# Fitting a minibinder to a Cardiobacterium GNAT acetyltransferase

This site on a GNAT family N-acetyltransferase from Cardiobacterium poses a mixed chemical problem. A binder has to satisfy the backbone hydrogen bonds of an exposed strand, cover hydrophobic side chains and accommodate both acidic and basic neighbours.

Target sequence: MMFVIRPDNDAQYSRLIQNRLRATNRERCAWLRANPSAAETRNFLAFDGRQLIGGAVGFVRFGWYFLDLLYVDAAYRNRGIGRQLLTAAEHFASDRQLVGVRLDTADFQARGFYEKMGYTLFGELADCPPGHTLYFFHKTFTQPKEKP

Starting minibinder: SIIEIVEFAGLNGSSALRLLIRMIKEKLRNPDLSPDERREHEDTLEMFEEALRMYENGLYFFDF

Predicted complex (target, then binder):
């Protein structure tokens, strides 16, 4: 019997493999068994009336909110909308009792914005893209447990 | 004007990205964009489209 290794970009195979990995992870991790809905999307969109002007796009995984992107229309920048979008995602993460928010940003993007928002650098990847550095930031929202 | 932030709990990342992509494509149809504005929108569009491919292929969820 022979097996074949070939490239394949069909999303159905990716989903099948992910479903099998989720089952294995639940067998090995009690936290994942107790939290079966740990991978879900959550988006926050900014509107001026009915006009879409920006958004924060991300998902919950492993008890964290992963922020994939944060965008504000150029005509609306420097008006605190990016802060409002990020704050909405942070409030969701905190209310959901997630560990925190995690993101990455390139050296030619708004690194200073996230530092001002209280994010902490925890990693770098050089040449991502080539000639530039990708920075990894997080912010934790662990609150003291209330005593009975 | 009043700016509203709306949470879309039932909207997956693909749907939100499609809305953002549509918005950027409309901006790119403006013939009066400066070269810097056009480049910025083109870079943003490429970023959104890459993210959309990752969501549609299930590659954002690394369940090891």
């Amino acid at each position: 019997m022979m097996f074949v290794i070939r490239p394949d970009n069909d999303a159905q195979y990716s989903r099948l493999i992910q479903n099998r990995l989720r089952a294995t992870n639940r067998e090995r991790c009690a936290w994942l068994r107790a939290n079966p809905s740990a991978a879900e999307t959550r988006n926050f969109l900014a509107f001026d009336g009915r006009q879409l002007i920006g958004g924060a796009v991300g998902f919950v995984r492993f008890g964290w909110y992963f922020l994939d992107l944060l965008y504000v229309d150029a005509a609306y920048r420097n008006r605190g909308i990016g802060r409002q979008l990020l704050t909405a995602a942070e409030h969701f993460a905190s209310d959901r009792q997630l560990v925190g928010v995690r993101l990455d940003t390139a050296d030619f993007q708004a690194r200073g914005f996230y530092e001002k928002m209280g994010y902490t650098l925890f990693g770098e990847l050089a040449d991502c893209p080539p000639g530039h550095t990708l920075y990894f930031f997080h912010k934790t929202f662990t609150q003291p447990k209330e005593k009975p | 004007s009043i700016i509203e932030i709306v949470e879309f709990a039932g909207l997956n990342g693909s749907s939100a990205l499609r809305l953002l992509i549509r918005m950027i494509k409309e901006k790119l149809r403006n013939p009066d964009l400066s070269p810097d504005e056009r480049r910025e929108h083109e870079d943003t569009l490429e970023m959104f489209e890459e993210a959309l491919r990752m969501y549609e292929n299930g590659l954002y969820f690394f369940d090891f």

All structures and effects on binding here come from computational prediction, not from measurement.

The 64-residue binder lays its N-terminal strand along target N43 to F47, rests two helices around target Y71, and runs its C-terminal loop past target F59. Each trial modifies the best design so far, called the parent. Residues belong to the binder unless identified as the target's.

## The C-terminal loop and the paired strand

Trial 1 makes the change Y60I, replacing a loop tyrosine that lies against target F59 and D68. Relative to the parent, Y60I is predicted to bind far worse. The variant has no reliable placement. Isoleucine may lack the reach and polar tip that suit a position beside a carboxylate.

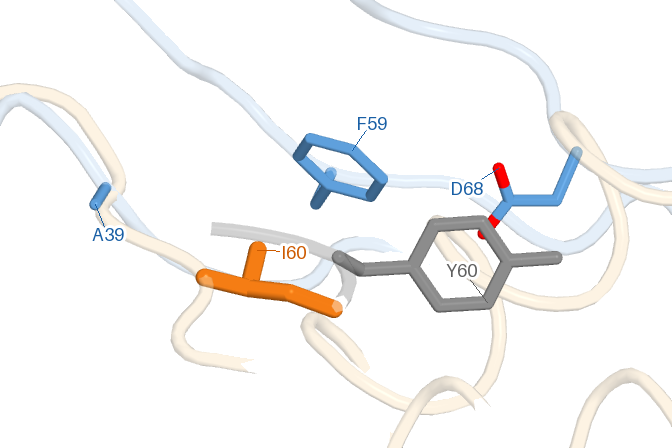
Y60I overlaid on the parent's pose near target A39, F59 and D68, with the old side chain gray, the new one orange and target residues blue. Throughout, dashed lines are the polar contacts of just the one model drawn; some don't hold up in repeat predictions, and the text doesn't count them.

Trial 2 combines N57T/G58S/Y60E. N57 grazes target A11 and S14, the G58 backbone bonds to target Q18, and Y60 meets target F59 and D68. In this mutant, predicted binding is diminished. Its pose is uncertain. Repulsion between glutamate and target D68 is plausible, although any of the changes could contribute.

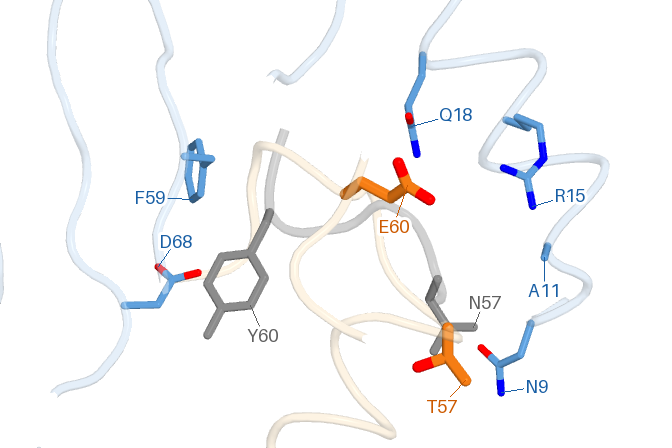
Y60E and N57T, with target A11, R15, Q18, F59 and D68.

Trial 3 introduces E4K in the strand, where E4 pairs with target F47 backbone to backbone. Due to E4K, the modelled interaction is undermined. The pairing survives, while distant F64 loses its backbone bond to target N25. Positive charge may be unwelcome here, but the local contacts do not show why.

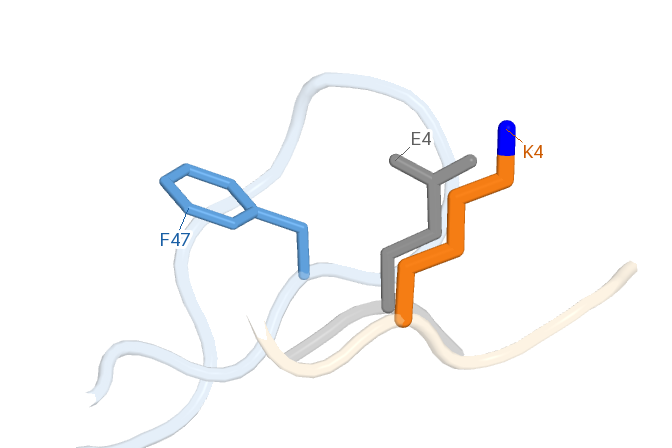
E4K beside target F47.

Trial 4 tests F61Q, replacing a loop ring that rests on target A39. As for predicted binding, it is essentially unaffected, and the parent stays. Glutamine only brushes target R61, while F62 now settles against that arginine, perhaps offsetting the lost packing.

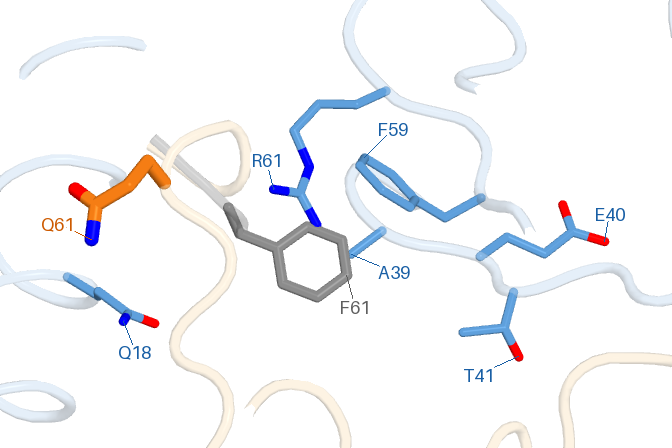
F61Q among target Q18, A39, F59 and R61.

Trial 5 joins E4K/A51G/F62L. E4 pairs with target F47, while A51 in the second helix and F62 in the loop lightly touch target L69 and R61, respectively. If these are introduced, the predicted verdict is impairment. No dependable pose emerges. E4K is already unfavorable alone, and glycine might also loosen the helix.

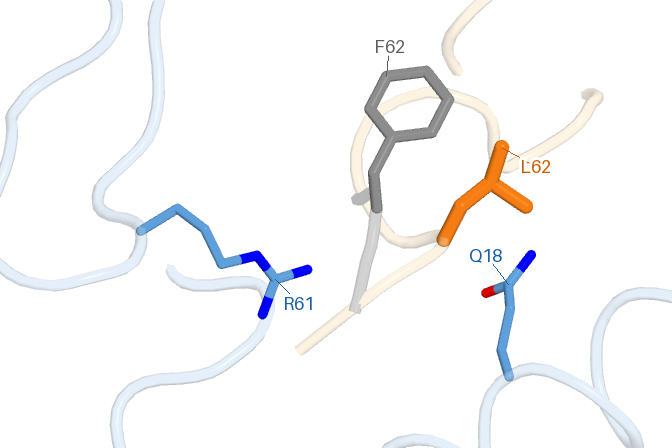
F62L near target Q18 and R61.

Trial 6 changes the tail with F61G/F62P/F64R. F61 rests on target A39, F62 skims target R61, and the F64 backbone bonds to target N25. Relative to the parent, this variant is predicted to bind better, and it becomes the new parent.

P62 now nestles against target A39, E40 and F59, while G61 makes little contact. R64 lies against target R61 and bonds to it through the backbone, despite their like charges. D63 gains a backbone bond to target R22 but loses its salt bridge to target R61, and Y60 leaves target F59. Flexible glycine beside rigid proline may let the tail follow a better path, though no change is isolated.

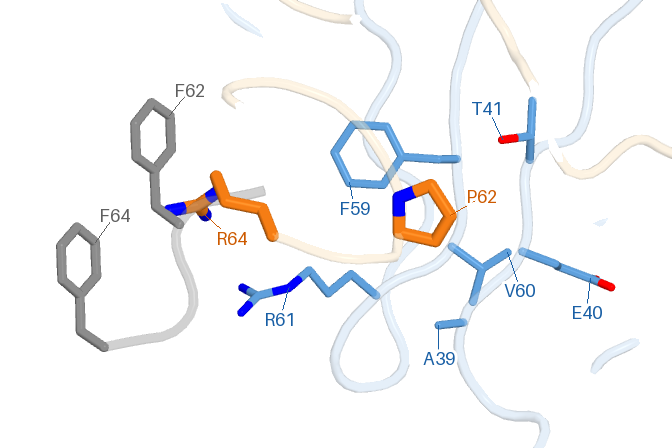
F62P and F64R, with the old binder overlaid on the new pose, near target A39, E40, F59 and R61.

## The helix face and the start of the strand

Trial 7 makes L20T/T44V/Y60N. In the helices, L20 covers target L52 and G54, and T44 meets target Y71; Y60 now only grazes target D68. The mutant's predicted binding is greatly diminished. It cannot be placed with confidence. Shorter, polar threonine may cover the hydrophobic patch poorly, but the other changes could share the blame.

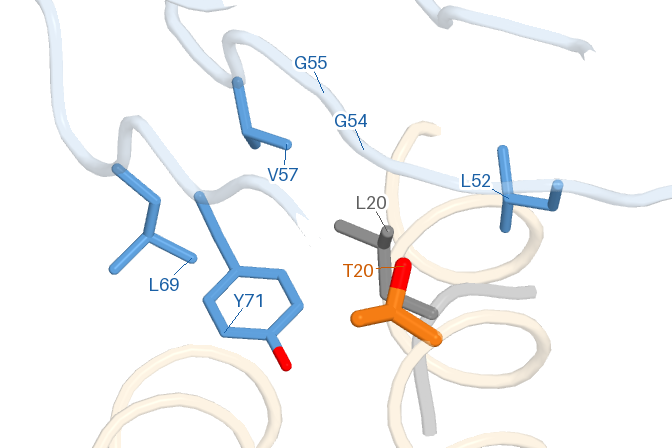
L20T among target L52, G54, V57, L69 and Y71.

Trial 8 introduces I3D, where the strand's isoleucine sits among target D48, I53, Y76 and I81. Due to I3D, the predicted interaction is severely undermined. No trustworthy pose remains. A carboxylate would probably shed water at great cost in this largely hydrophobic pocket and also repel target D48.

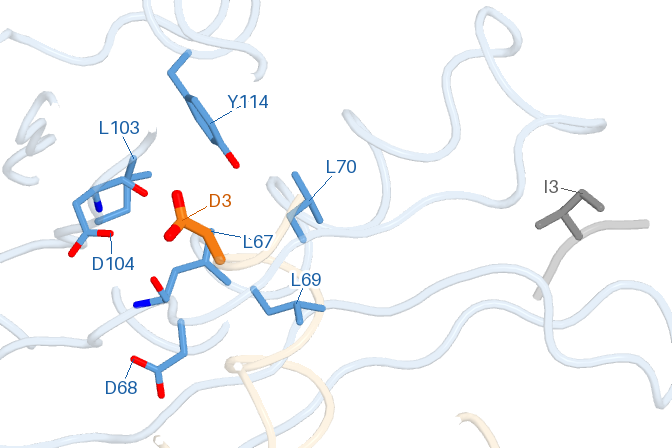
I3D overlaid on the parent's pose, with target L67, D68, L69, L70 and Y114.

## The loop after the second helix and the charged rim

Trial 9 tests G58H at a loop glycine whose backbone bonds to target Q18. With G58H, computed binding is about the same, so the parent is retained. Histidine keeps that bond and adds packing against target R15 and Q18. Extra contact evidently need not bring a predicted gain.

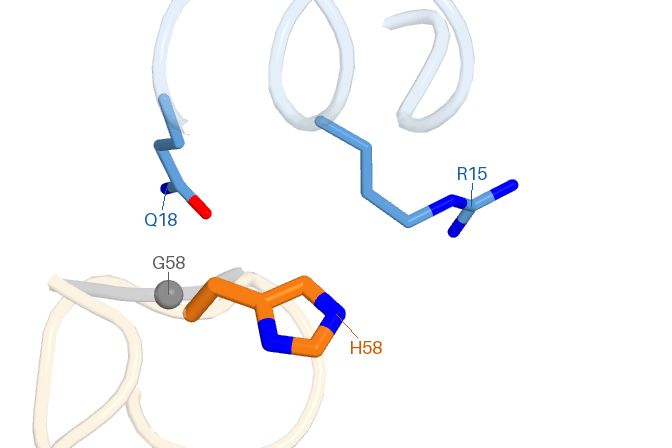
G58H beside target R15 and Q18.

Trial 10 makes Y60K, replacing the tyrosine that lightly touches target D68. If Y60K is introduced, the expected verdict for binding is improvement, and the change is carried forward. Lysine lies against target D68 and forms a salt bridge with it. Elsewhere, N12 gains a backbone bond to target N43 and Y55 leaves target V57. A long side chain with a positive tip probably serves this acid better than tyrosine does, whereas isoleucine offers it no partner.

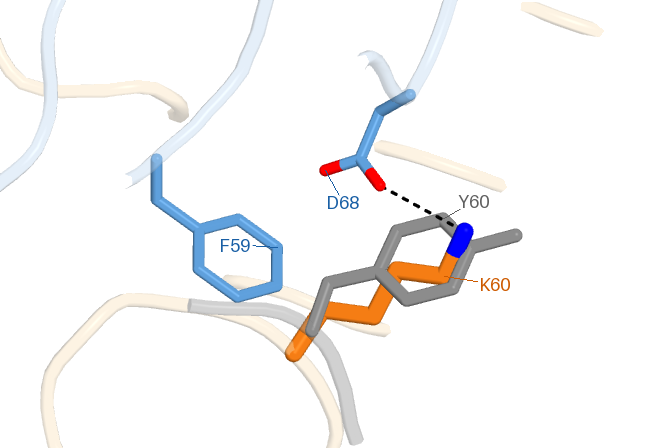
Y60K beside target F59 and D68.

Trial 11 pairs E7Q/K60E. E7 rests on target R42 and F44 and forms a salt bridge with the arginine, while K60 bridges to target D68. Relative to the parent, the pair is predicted to bind far worse. Q7 keeps the packing, with a hydrogen bond replacing the bridge. E60 touches target F59 and brings negative charge close to target D68. Lost ion pairs and added repulsion probably act together.

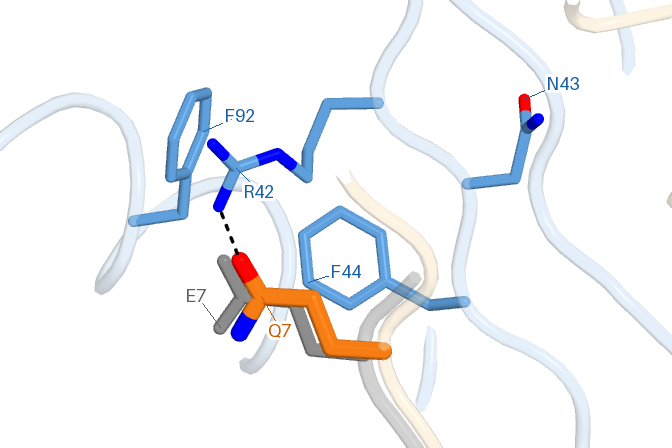
E7Q with target R42, N43, F44 and F92.

Trial 12 combines E7D/A9E/N57R. E7 and A9 both contact target R42, and N57 skims target A11 and S14. This mutant shows diminished binding in the prediction. D7 and E9 each form a salt bridge with target R42, although D7 no longer packs against it, and R57 brushes target N9 and R15. The contacts do not clearly explain the decline.

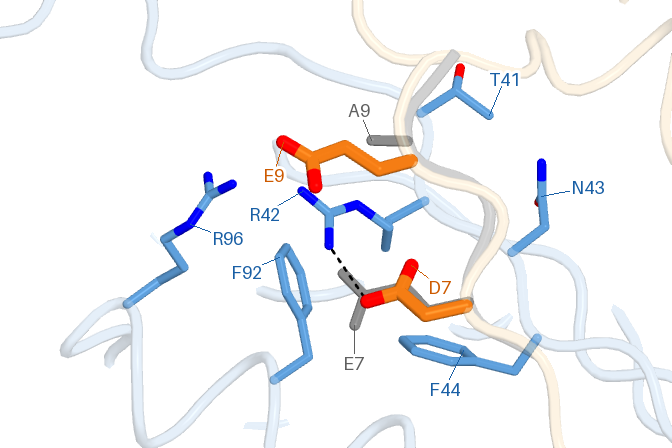
E7D and A9E near target T41, R42, F44 and R96.

Trial 13 makes L59Y/D63K in the tail. L59 grazes target S14 and Q18, and the D63 backbone bonds to target R22. Due to this pair, the computed interaction is greatly undermined. Neither new residue holds a consistent contact. L11 and N12 lose backbone bonds to target N43, and Y55 shifts its packing from target D68 to target V57. Lysine may be repelled by the target's nearby arginines, though its effect cannot be separated from the tyrosine's.

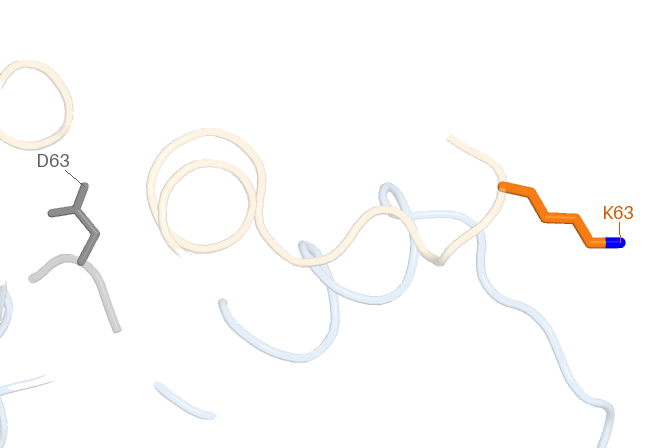
D63K, with the old binder overlaid on the new pose and no target residue near enough to draw.

## The first helix and its approach loop

Trial 14 tests K27R, at a helix lysine that both lies against target D73 and forms a salt bridge with it. With K27R, predicted binding suffers. Arginine preserves the bridge but loses the packing, suggesting that its broad, flat tip fits less well despite carrying the same charge.

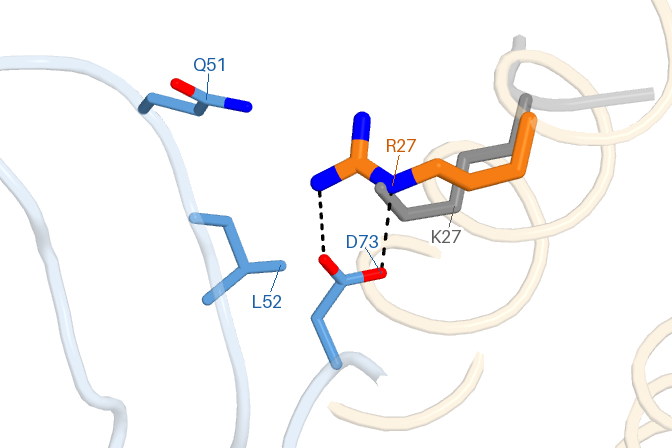
K27R near target Q51, L52 and D73.

Trial 15 introduces N12T/G13N where the loop enters the first helix. The N12 backbone bonds to target N43, and G13 has only slight contact with target T41, N43 and V57. If both are introduced, the predicted verdict is a large improvement, and this design becomes the parent.

N13 fits against target T41 and V57 and forms hydrogen bonds with target N43 and the backbone of target G58. T12 makes little contact, while L11 gains a backbone bond to target T41. Asparagine plausibly fills space that glycine leaves empty while satisfying polar groups, but neither change is tested alone.

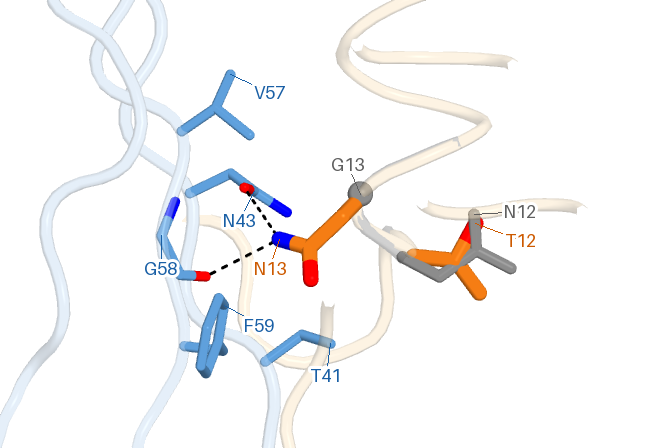
G13N and N12T among target T41, N43, V57, G58 and F59.

## The two ends of the binder

Trial 16 makes F8D. F8 pairs its backbone with target N43 and sets its ring against target L45. Relative to the parent, F8D is expected to bind worse. Aspartate only brushes target R42 and N43, although T12 gains a backbone bond to the latter. The ring probably helps hold this end of the strand in position for pairing.

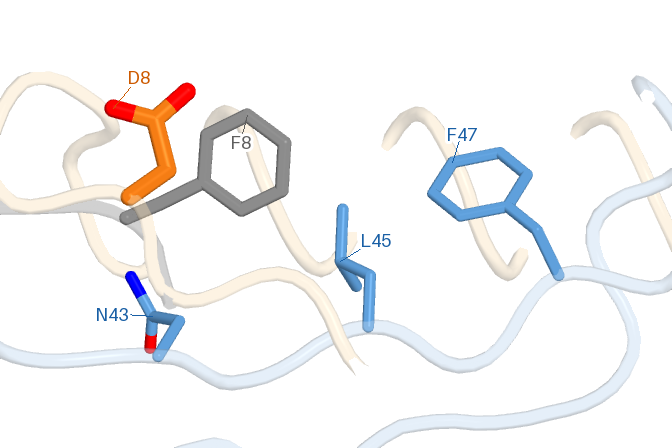
F8D beside target N43, L45 and F47.

Trial 17 combines I2V/E4A, at residues whose backbones pair with target G49 and F47, respectively. The mutant's predicted binding is roughly preserved, and the parent stays. V2 loses its backbone bond, while A4 keeps its own. Neither the bond at position 2 nor the acid at position 4 appears essential.

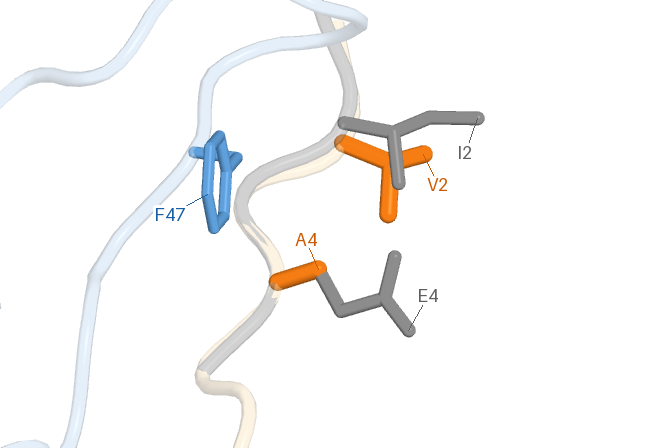
E4A and I2V, with target F47.

Trial 18 tests E4D, shortening the acid whose backbone pairs with target F47. The modelled interaction is essentially undisturbed, and the change is not kept. The pairing persists, as one might expect of a contact made by main-chain atoms.

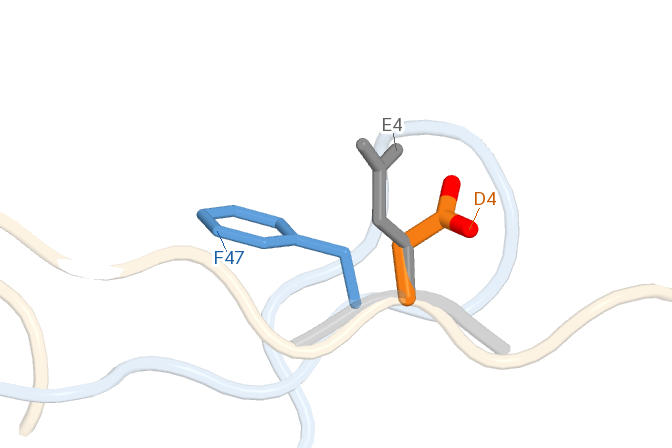
E4D beside target F47.

Trial 19 makes D63E, where the tail's aspartate rests on target R22 and bonds to it through the backbone. As for D63E, predicted binding is about unchanged, and the parent stands. Glutamate keeps the backbone bond and forms a salt bridge with target R22, while E56 loses its backbone bond to target R15. The gain and loss may cancel.

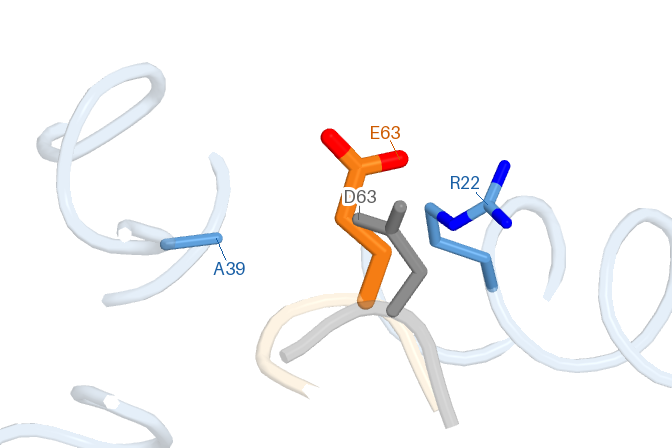
D63E near target R22 and A39.

## The whole interface

The best design comes from trial 15 and carries N12T/G13N/Y60K/F61G/F62P/F64R. It is predicted to bind far better than the starting design, with a confidently modelled interface.

Final sequence: SIIEIVEFAGLTNSSALRLLIRMIKEKLRNPDLSPDERREHEDTLEMFEEALRMYENGLKGPDR

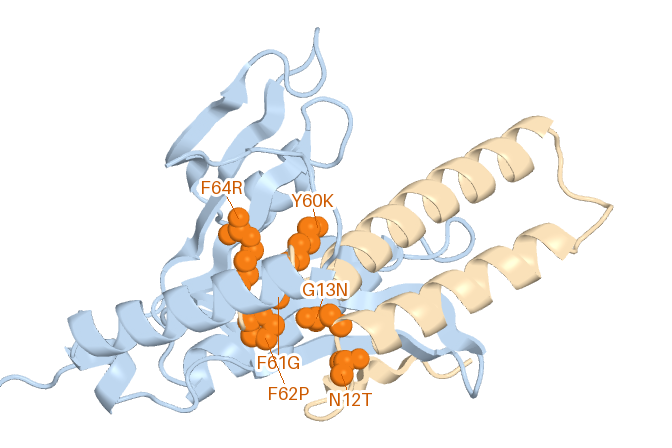
The final complex, with the target pale blue, the binder pale orange and side chains that differ from the start as orange spheres.

The predictions favor a strand paired along target N43 to F47 and secured by hydrophobic side chains at binder positions 3 and 8. Position 4 accepts either acid, or alanine alongside I2V. E7 supplies a partner for target R42. In the helices, L20, M23, I24, T44 and F48 cover the surface around target L52 and Y71, although their individual contributions are untested. At position 27, lysine suits target D73 better than arginine does.

The predicted gains lie in and beside the loops. They favor T12 with a hydrogen-bonding N13 near target N43, lysine at 60 facing target D68, and the G61/P62/R64 combination in the tail. Either acid serves at position 63, beside target R22.

The predictions argue against aspartate at 3 or 8, lysine at 4 and isoleucine at 60. Combined changes also cast doubt on glutamate or asparagine at 60, threonine at 20 and lysine at 63. Added contacts alone are not enough: the favored designs keep their hydrophobic anchors and match polar side chains to the target in both charge and shape.